# Designing a minibinder for (-)-trans-carveol dehydrogenase

The target is (-)-trans-carveol dehydrogenase from Mycobacteriaceae.

Target sequence: MAAKHGVVGLMRSFAVELGQHMIRVNSVHPTHVRTPMLHNEGTFKMFRPDLENPGPDDMAPICQMFHTLPIPWVEAEDISNAVLFLASDESRYITGVTLPVDAGGCLK

Starting binder: QLARRPSPSVREDVVPFVRNYLGDDSVIVAPRPDKAALLVVLDEDGAVRTGIALGADAEFEEIYRRFRER

The two are predicted to dock like this:
Amino acid sequence: MAAKHGVVGLMRSFAVELGQHMIRVNSVHPTHVRTPMLHNEGTFKMFRPDLENPGPDDMAPICQMFHTLPIPWVEAEDISNAVLFLASDESRYITGVTLPVDAGGCLK
Amino acid sequence: QLARRPSPSVREDVVPFVRNYLGDDSVIVAPRPDKAALLVVLDEDGAVRTGIALGADAEFEEIYRRFRER
């Protein structure tokens, strides 16, 4: 199975095919996003099992360790902004590319 | 299956869409010059989780079907 490589390959194949119609095709690859799936008591306890009642401030340094920028997670709006840029005329000659929005996570 | 939104905006259409499917999934962005766009969320196996058409555009249904079938 070619998980992430398969997605990139599929995206690039469509970029080539659809370019003649001026349809661009790019992908966005997020890091940890601040959502209820991440920000909940179960996740806090999973990251900080040493604490009786951990909260998000206790989890944050662990999440931050995976990033080169000193932040623990991004917001859904940050991903949405990347999507909007790729959908806008400001990126009109960008097609077939991957855009990580991951605080440098893929570099580590 | 394909959601449709005639008025694309970050706060009204895109943020909730992205929020519902965030993790380490990929988001494909396929715009046309007239600012209509198709967004597709693919899981780690490359399967389509969901998609949304921003701006009314019937051709995105066919493109979405091709993503789903690949």

Every structure and effect on binding here is a computed prediction, presumably a sensible guess but never a measurement.

## 1. What do V to D at position 29 and P to D at position 31 do?

Prediction: Computed affinity decreases sharply. In the starting design, our baseline, binder V29 and P31 sit on the second strand and form backbone hydrogen bonds with target N26 and R24. V29 also rests against target V83, L86 and A87. The mutant cannot be placed reliably, probably because this greasy patch offers nothing to offset the cost of burying negative charge.

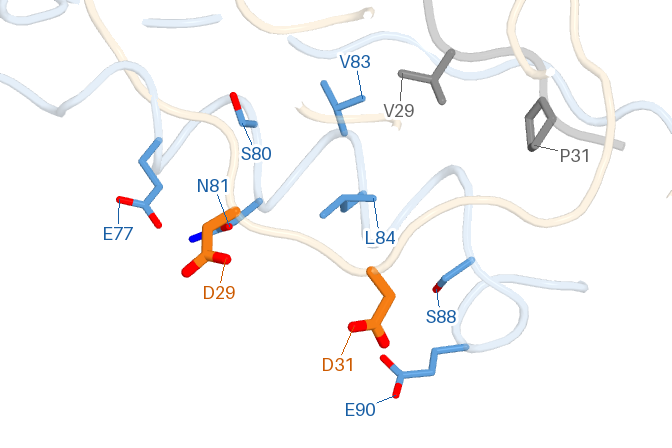
V to D at position 29 and P to D at position 31, overlaid on the baseline pose, with old side chains gray, new ones orange and target residues, including V83, L84 and S88, blue. Throughout, dashed lines are the polar contacts of just the one model drawn; the description keeps to bonds found in a majority of the models.

## 2. How do L to A at position 22 and D to Y at position 24 fare?

Prediction: The mutant is a better predicted binder and becomes the baseline. In this binder loop, the smaller A22 gives up target V33 but keeps target A76 and I79. Binder D24 has no steady partner, whereas tyrosine reaches target M37. An aromatic ring against methionine is a plausible gain, though either replacement could be responsible.

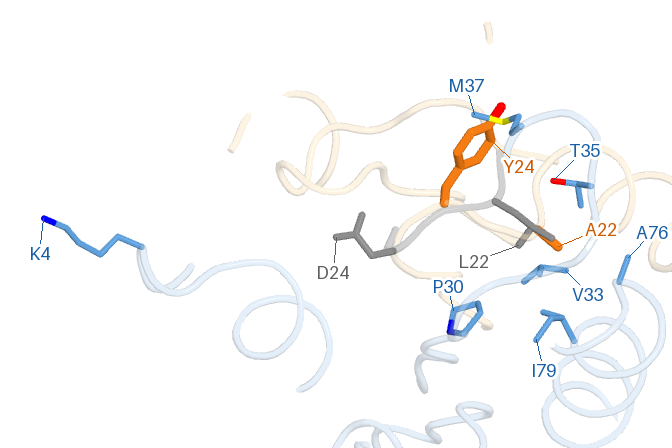
L to A at position 22 and D to Y at position 24, with target V33, M37, A76 and I79.

## 3. What about V to M at position 10 and P to L at position 31?

Prediction: The calculation favors the pair, and both replacements carry forward. Binder M10 only grazes target L84, as valine does, and also brushes A87. Binder L31 keeps the backbone bond to target R24 while its packing shifts from target R24 and A87 to A87 and S88.

Elsewhere, binder Y24 now leans on and hydrogen-bonds to target H32, and binder S26 recovers its original hydrogen bond to target H29. Leucine generally suits a strand better than proline, which may help this stretch settle.

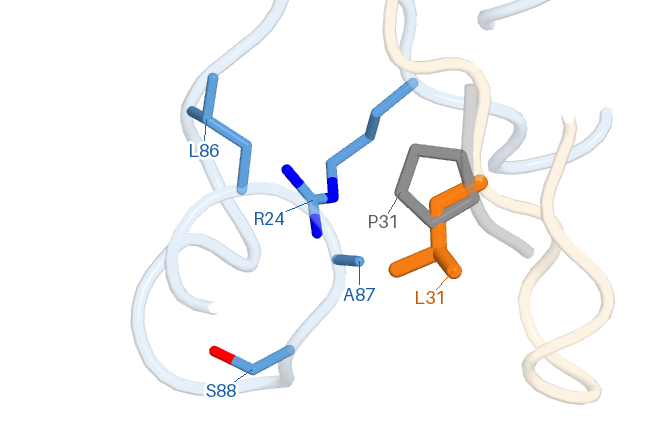
P to L at position 31, with target R24, L86, A87 and S88.

## 4. What follows from S to P at position 26 and V to I at position 27?

Prediction: This mutant is inferior by the score, so the baseline stays. Binder P26 touches target V7 and H29 but lacks serine's hydroxyl and loses the hydrogen bond to H29. Binder I27 preserves the backbone bond to target V28. Other contacts rearrange, with binder R66 losing target L10 and binder F67 losing target M11. A rigid proline in the strand seems the likelier cause.

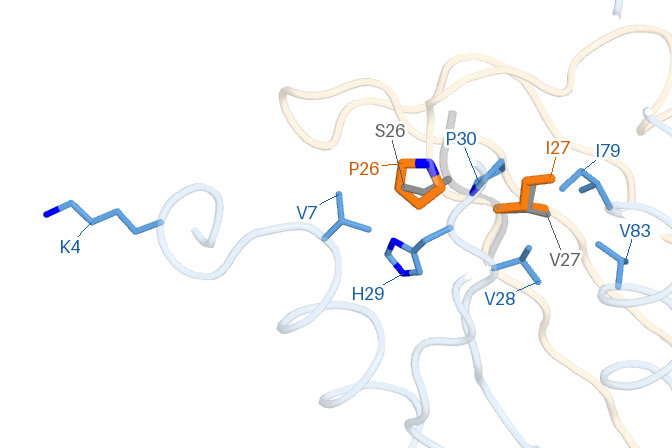
S to P at position 26 and V to I at position 27, with target V7, V28 and H29.

## 5. What happens with Y to W at position 21 and L to N at position 39?

Prediction: The calculation strongly disfavors the mutant. It has no dependable bound arrangement. In the baseline, binder Y21 makes no lasting target contact, while L39, on the binder's third strand, meets target V83. A polar asparagine plausibly spoils that hydrophobic contact, although the bulky tryptophan may contribute.

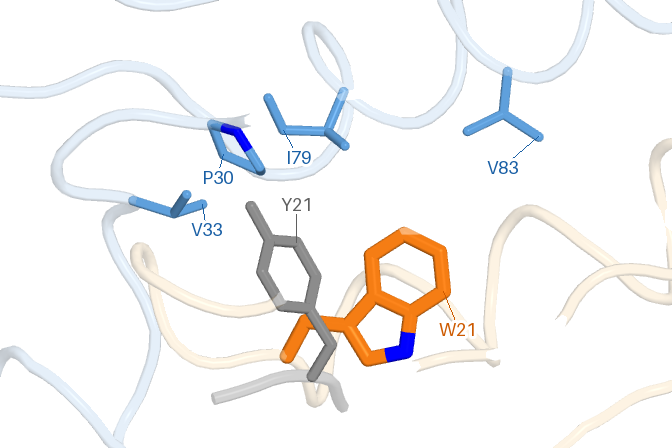
Y to W at position 21, with target P30, V33, I79 and V83.

## 6. What do Y to H at position 21 and K to I at position 35 do?

Prediction: Modelled affinity is essentially unchanged, and the baseline stays. Neither ring at binder position 21 engages the target steadily. Replacing binder K35 removes its salt bridge to target D89, which suggests that this charge pair is dispensable.

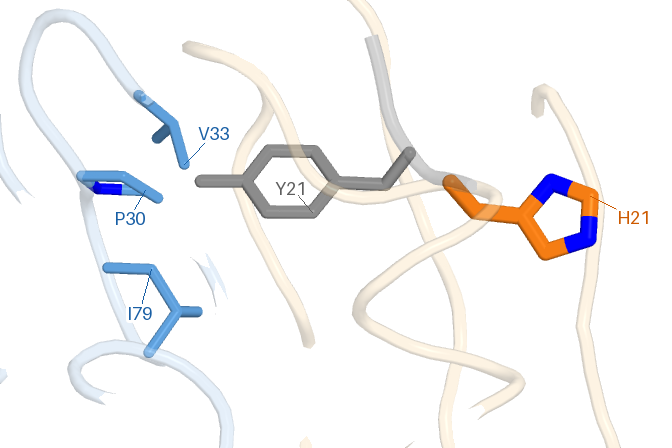
Y to H at position 21, with target P30, V33 and I79.

## 7. How do A to P at position 22 and R to E at position 66 fare?

Prediction: The result is a poorer predicted binder. Binder P22 meets target M37 more fully than alanine does, and binder E66 retains arginine's contacts with target L10 and F14. However, binder Y24 and S26 lose their hydrogen bonds to target H32 and H29. Proline may distort the loop, though the charge reversal could also matter.

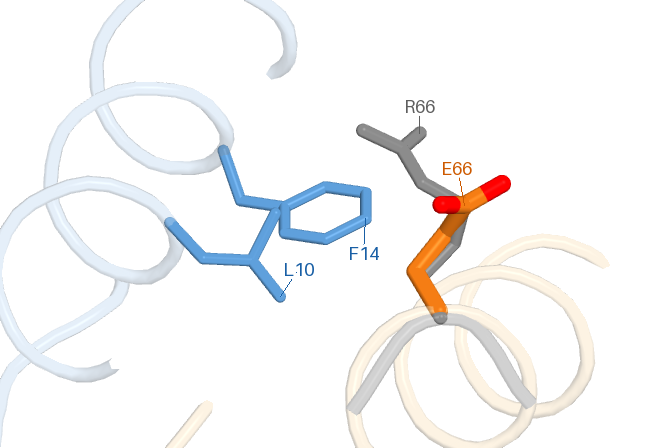
R to E at position 66, with target L10 and F14.

## 8. What about R to P at position 11 and R to F at position 66?

Prediction: The mutant is far inferior by the score. Binder R11 lies against target L84, which proline hardly reaches. Binder F66 keeps target F14 but loses L10. Proline lacks the backbone NH that helices rely on, so it may disturb the first helix, while a rigid phenyl ring may span the target's two residues less well than arginine.

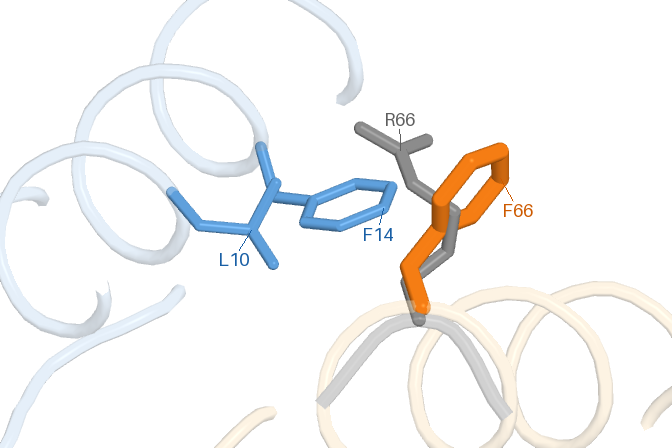
R to F at position 66, with target L10 and F14.

## 9. What comes of M to S at position 10 and D to N at position 45?

Prediction: The calculation has no clear preference, so neither replacement is kept. Binder position 10 still skims target L84, though no longer A87, and position 45 still skims target A3. Binder S9 gains a hydrogen bond to the backbone of target A87. Both replaced residues seem peripheral enough to accept small polar side chains.

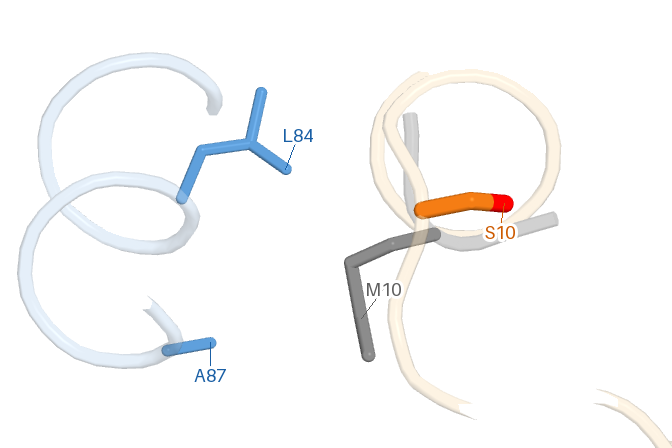
M to S at position 10, with target L84 and A87.

## 10. What do I to S at position 63 and R to K at position 66 do?

Prediction: Expected affinity decreases greatly. On the binder's second helix, I63 covers target F14 and L18, while R66 covers target L10 and F14. Serine makes only glancing contact, and lysine finds no steady partner despite keeping the positive charge. Uncovering this hydrophobic face is the likely cost.

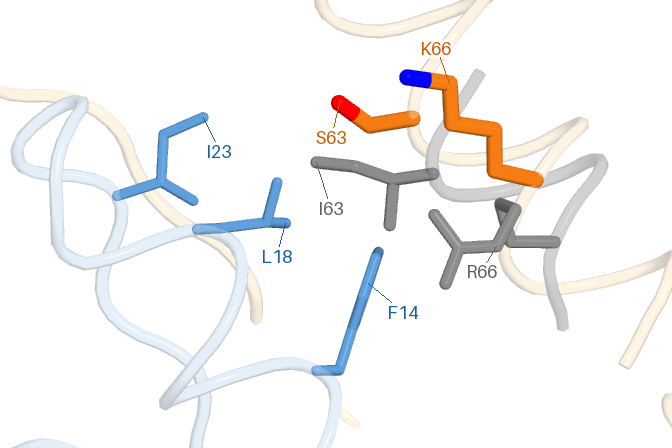
I to S at position 63 and R to K at position 66, with the old binder overlaid on the new pose beside target F14, L18 and I23.

## 11. How do V to I at position 27 and P to R at position 33 fare?

Prediction: The mutant is about level by the score, and the baseline stays. Binder I27 keeps its backbone bond to target V28 and reaches target V83. Binder R33 still touches target M22 and adds a backbone bond to it, while the salt bridge from binder K35 to target D89 disappears. Added contacts need not improve a design. The tolerance for I27 here also points toward proline as the trouble in mutant 4.

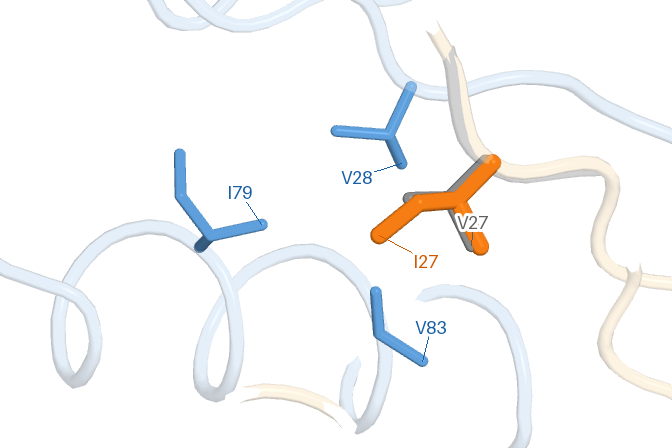
V to I at position 27, with target V28, I79 and V83.

## 12. What happens with V to I at position 15 and L to M at position 39?

Prediction: This is a much poorer predicted binder. Binder M39 contacts target V83 just as leucine does, and position 15 loses only a faint touch on target L84. Binder Y24 also loses its hydrogen bond to target H32. These modest changes do not readily explain so large a drop.

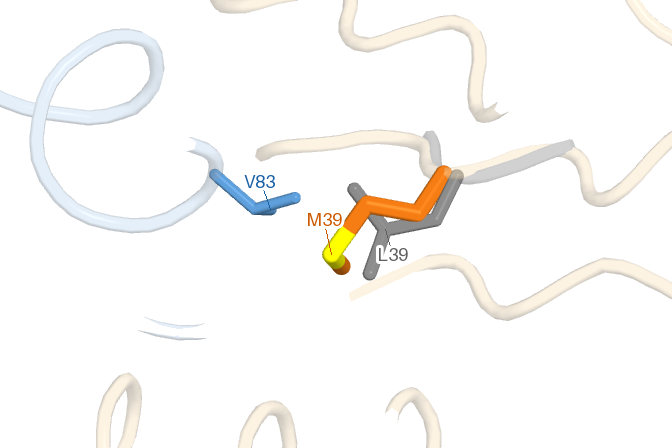
L to M at position 39, with target V83.

## 13. What about M to Y at position 10 and R to W at position 66?

Prediction: The pair is heavily disfavored by the calculation. Binder Y10 sits more firmly on target A87 than methionine does, but binder W66 holds only target F14 and lets go of L10. This echoes mutant 8 and suggests that aromatic rings fit position 66 poorly, though neither mutant isolates that replacement.

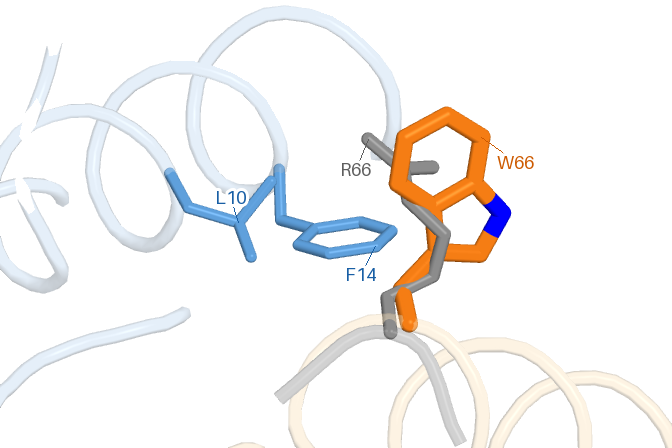
R to W at position 66, with target L10 and F14.

## 14. What follows from V to A at position 18 and F to R at position 67?

Prediction: Computed affinity decreases steeply, and no trustworthy pose emerges. In the baseline, binder V18 nestles against target I79 and S80, and binder F67 against target L10, M11 and F14. Shrinking one side chain and charging the other probably weakens the hydrophobic contacts of both helices at once.

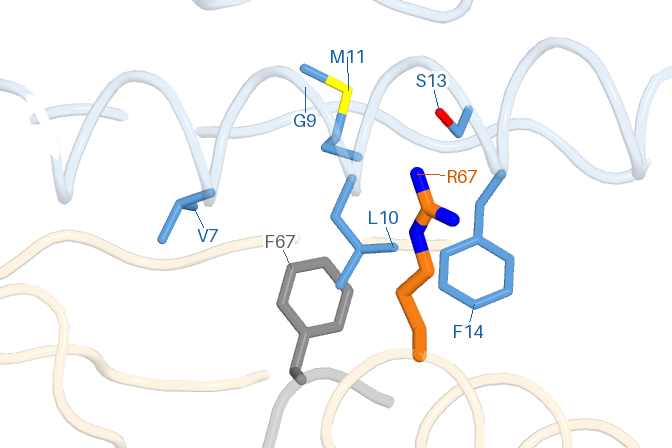
F to R at position 67, overlaid on the baseline pose beside target L10, M11 and F14.

## 15. What do V to A at position 15 and F to I at position 67 do?

Prediction: By the score, the mutant is markedly inferior. Binder A15 still brushes target S80 but no longer L84. Binder I67 keeps target L10 and F14 but misses M11, and binder R66 slips off target L10. New contacts, including a hydrogen bond from binder R11 to target N81, do not compensate. Position 67 may need phenylalanine's reach as well as its hydrophobicity.

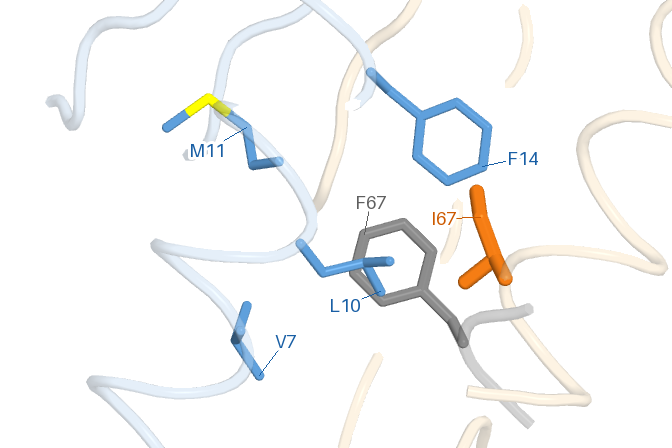
F to I at position 67, with target V7, L10, M11 and F14.

## 16. How do M to Q at position 10 and I to A at position 28 fare?

Prediction: The calculation disfavors this mutant. Binder Q10 stays in light contact with target L84. Binder I28 reaches target M11, whereas alanine merely grazes target N26 and S27. Binder V29 and R66 also lose target V83 and L10, respectively. Since position 10 accepts a polar residue in mutant 9, the missing isoleucine is the likelier cause.

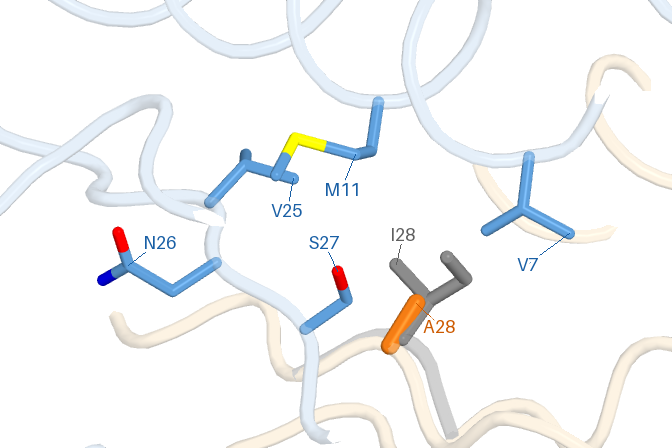
I to A at position 28, with target M11, N26 and S27.

## What does this target want from a binder?

The best design is mutant 3, a far better predicted binder than the start, with a confidently modelled interface. It carries V to M at position 10, L to A at position 22, D to Y at position 24 and P to L at position 31.

Final binder: QLARRPSPSMREDVVPFVRNYAGYDSVIVALRPDKAALLVVLDEDGAVRTGIALGADAEFEEIYRRFRER

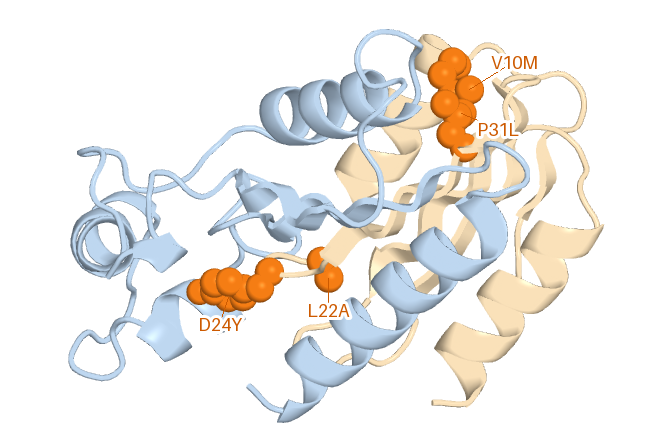
The final complex, with the target pale blue, the binder pale orange and side chains that differ from the start as orange spheres.

The predictions favor a binder strand that pairs with the target's own, using backbone bonds from binder positions 27, 29 and 31 to target V28, N26 and R24. Hydrophobic side chains flank this pairing. Binder V14, V18, V29 and L39 cover the target helix bearing I79, V83 and A87. Binder I28, I63, R66 and F67 cover the one bearing L10, M11, F14 and L18, where a long, flexible arginine at 66 and a large phenylalanine at 67 appear best suited. Hydroxyl-bearing Y24 and S26 on the binder supply hydrogen bonds to target H32 and H29.

Because the replacements come in pairs, lessons about single positions are inferences. The predictions disfavor charged or polar residues at binder positions 29, 39, 63 and 67, smaller side chains at 18, 28 and 67, aromatic rings at 66, and new prolines at 11, 22 and 26. They leave more freedom at binder positions 10, 33, 35 and 45, and favor keeping the paired strand and its hydrophobic flanks intact.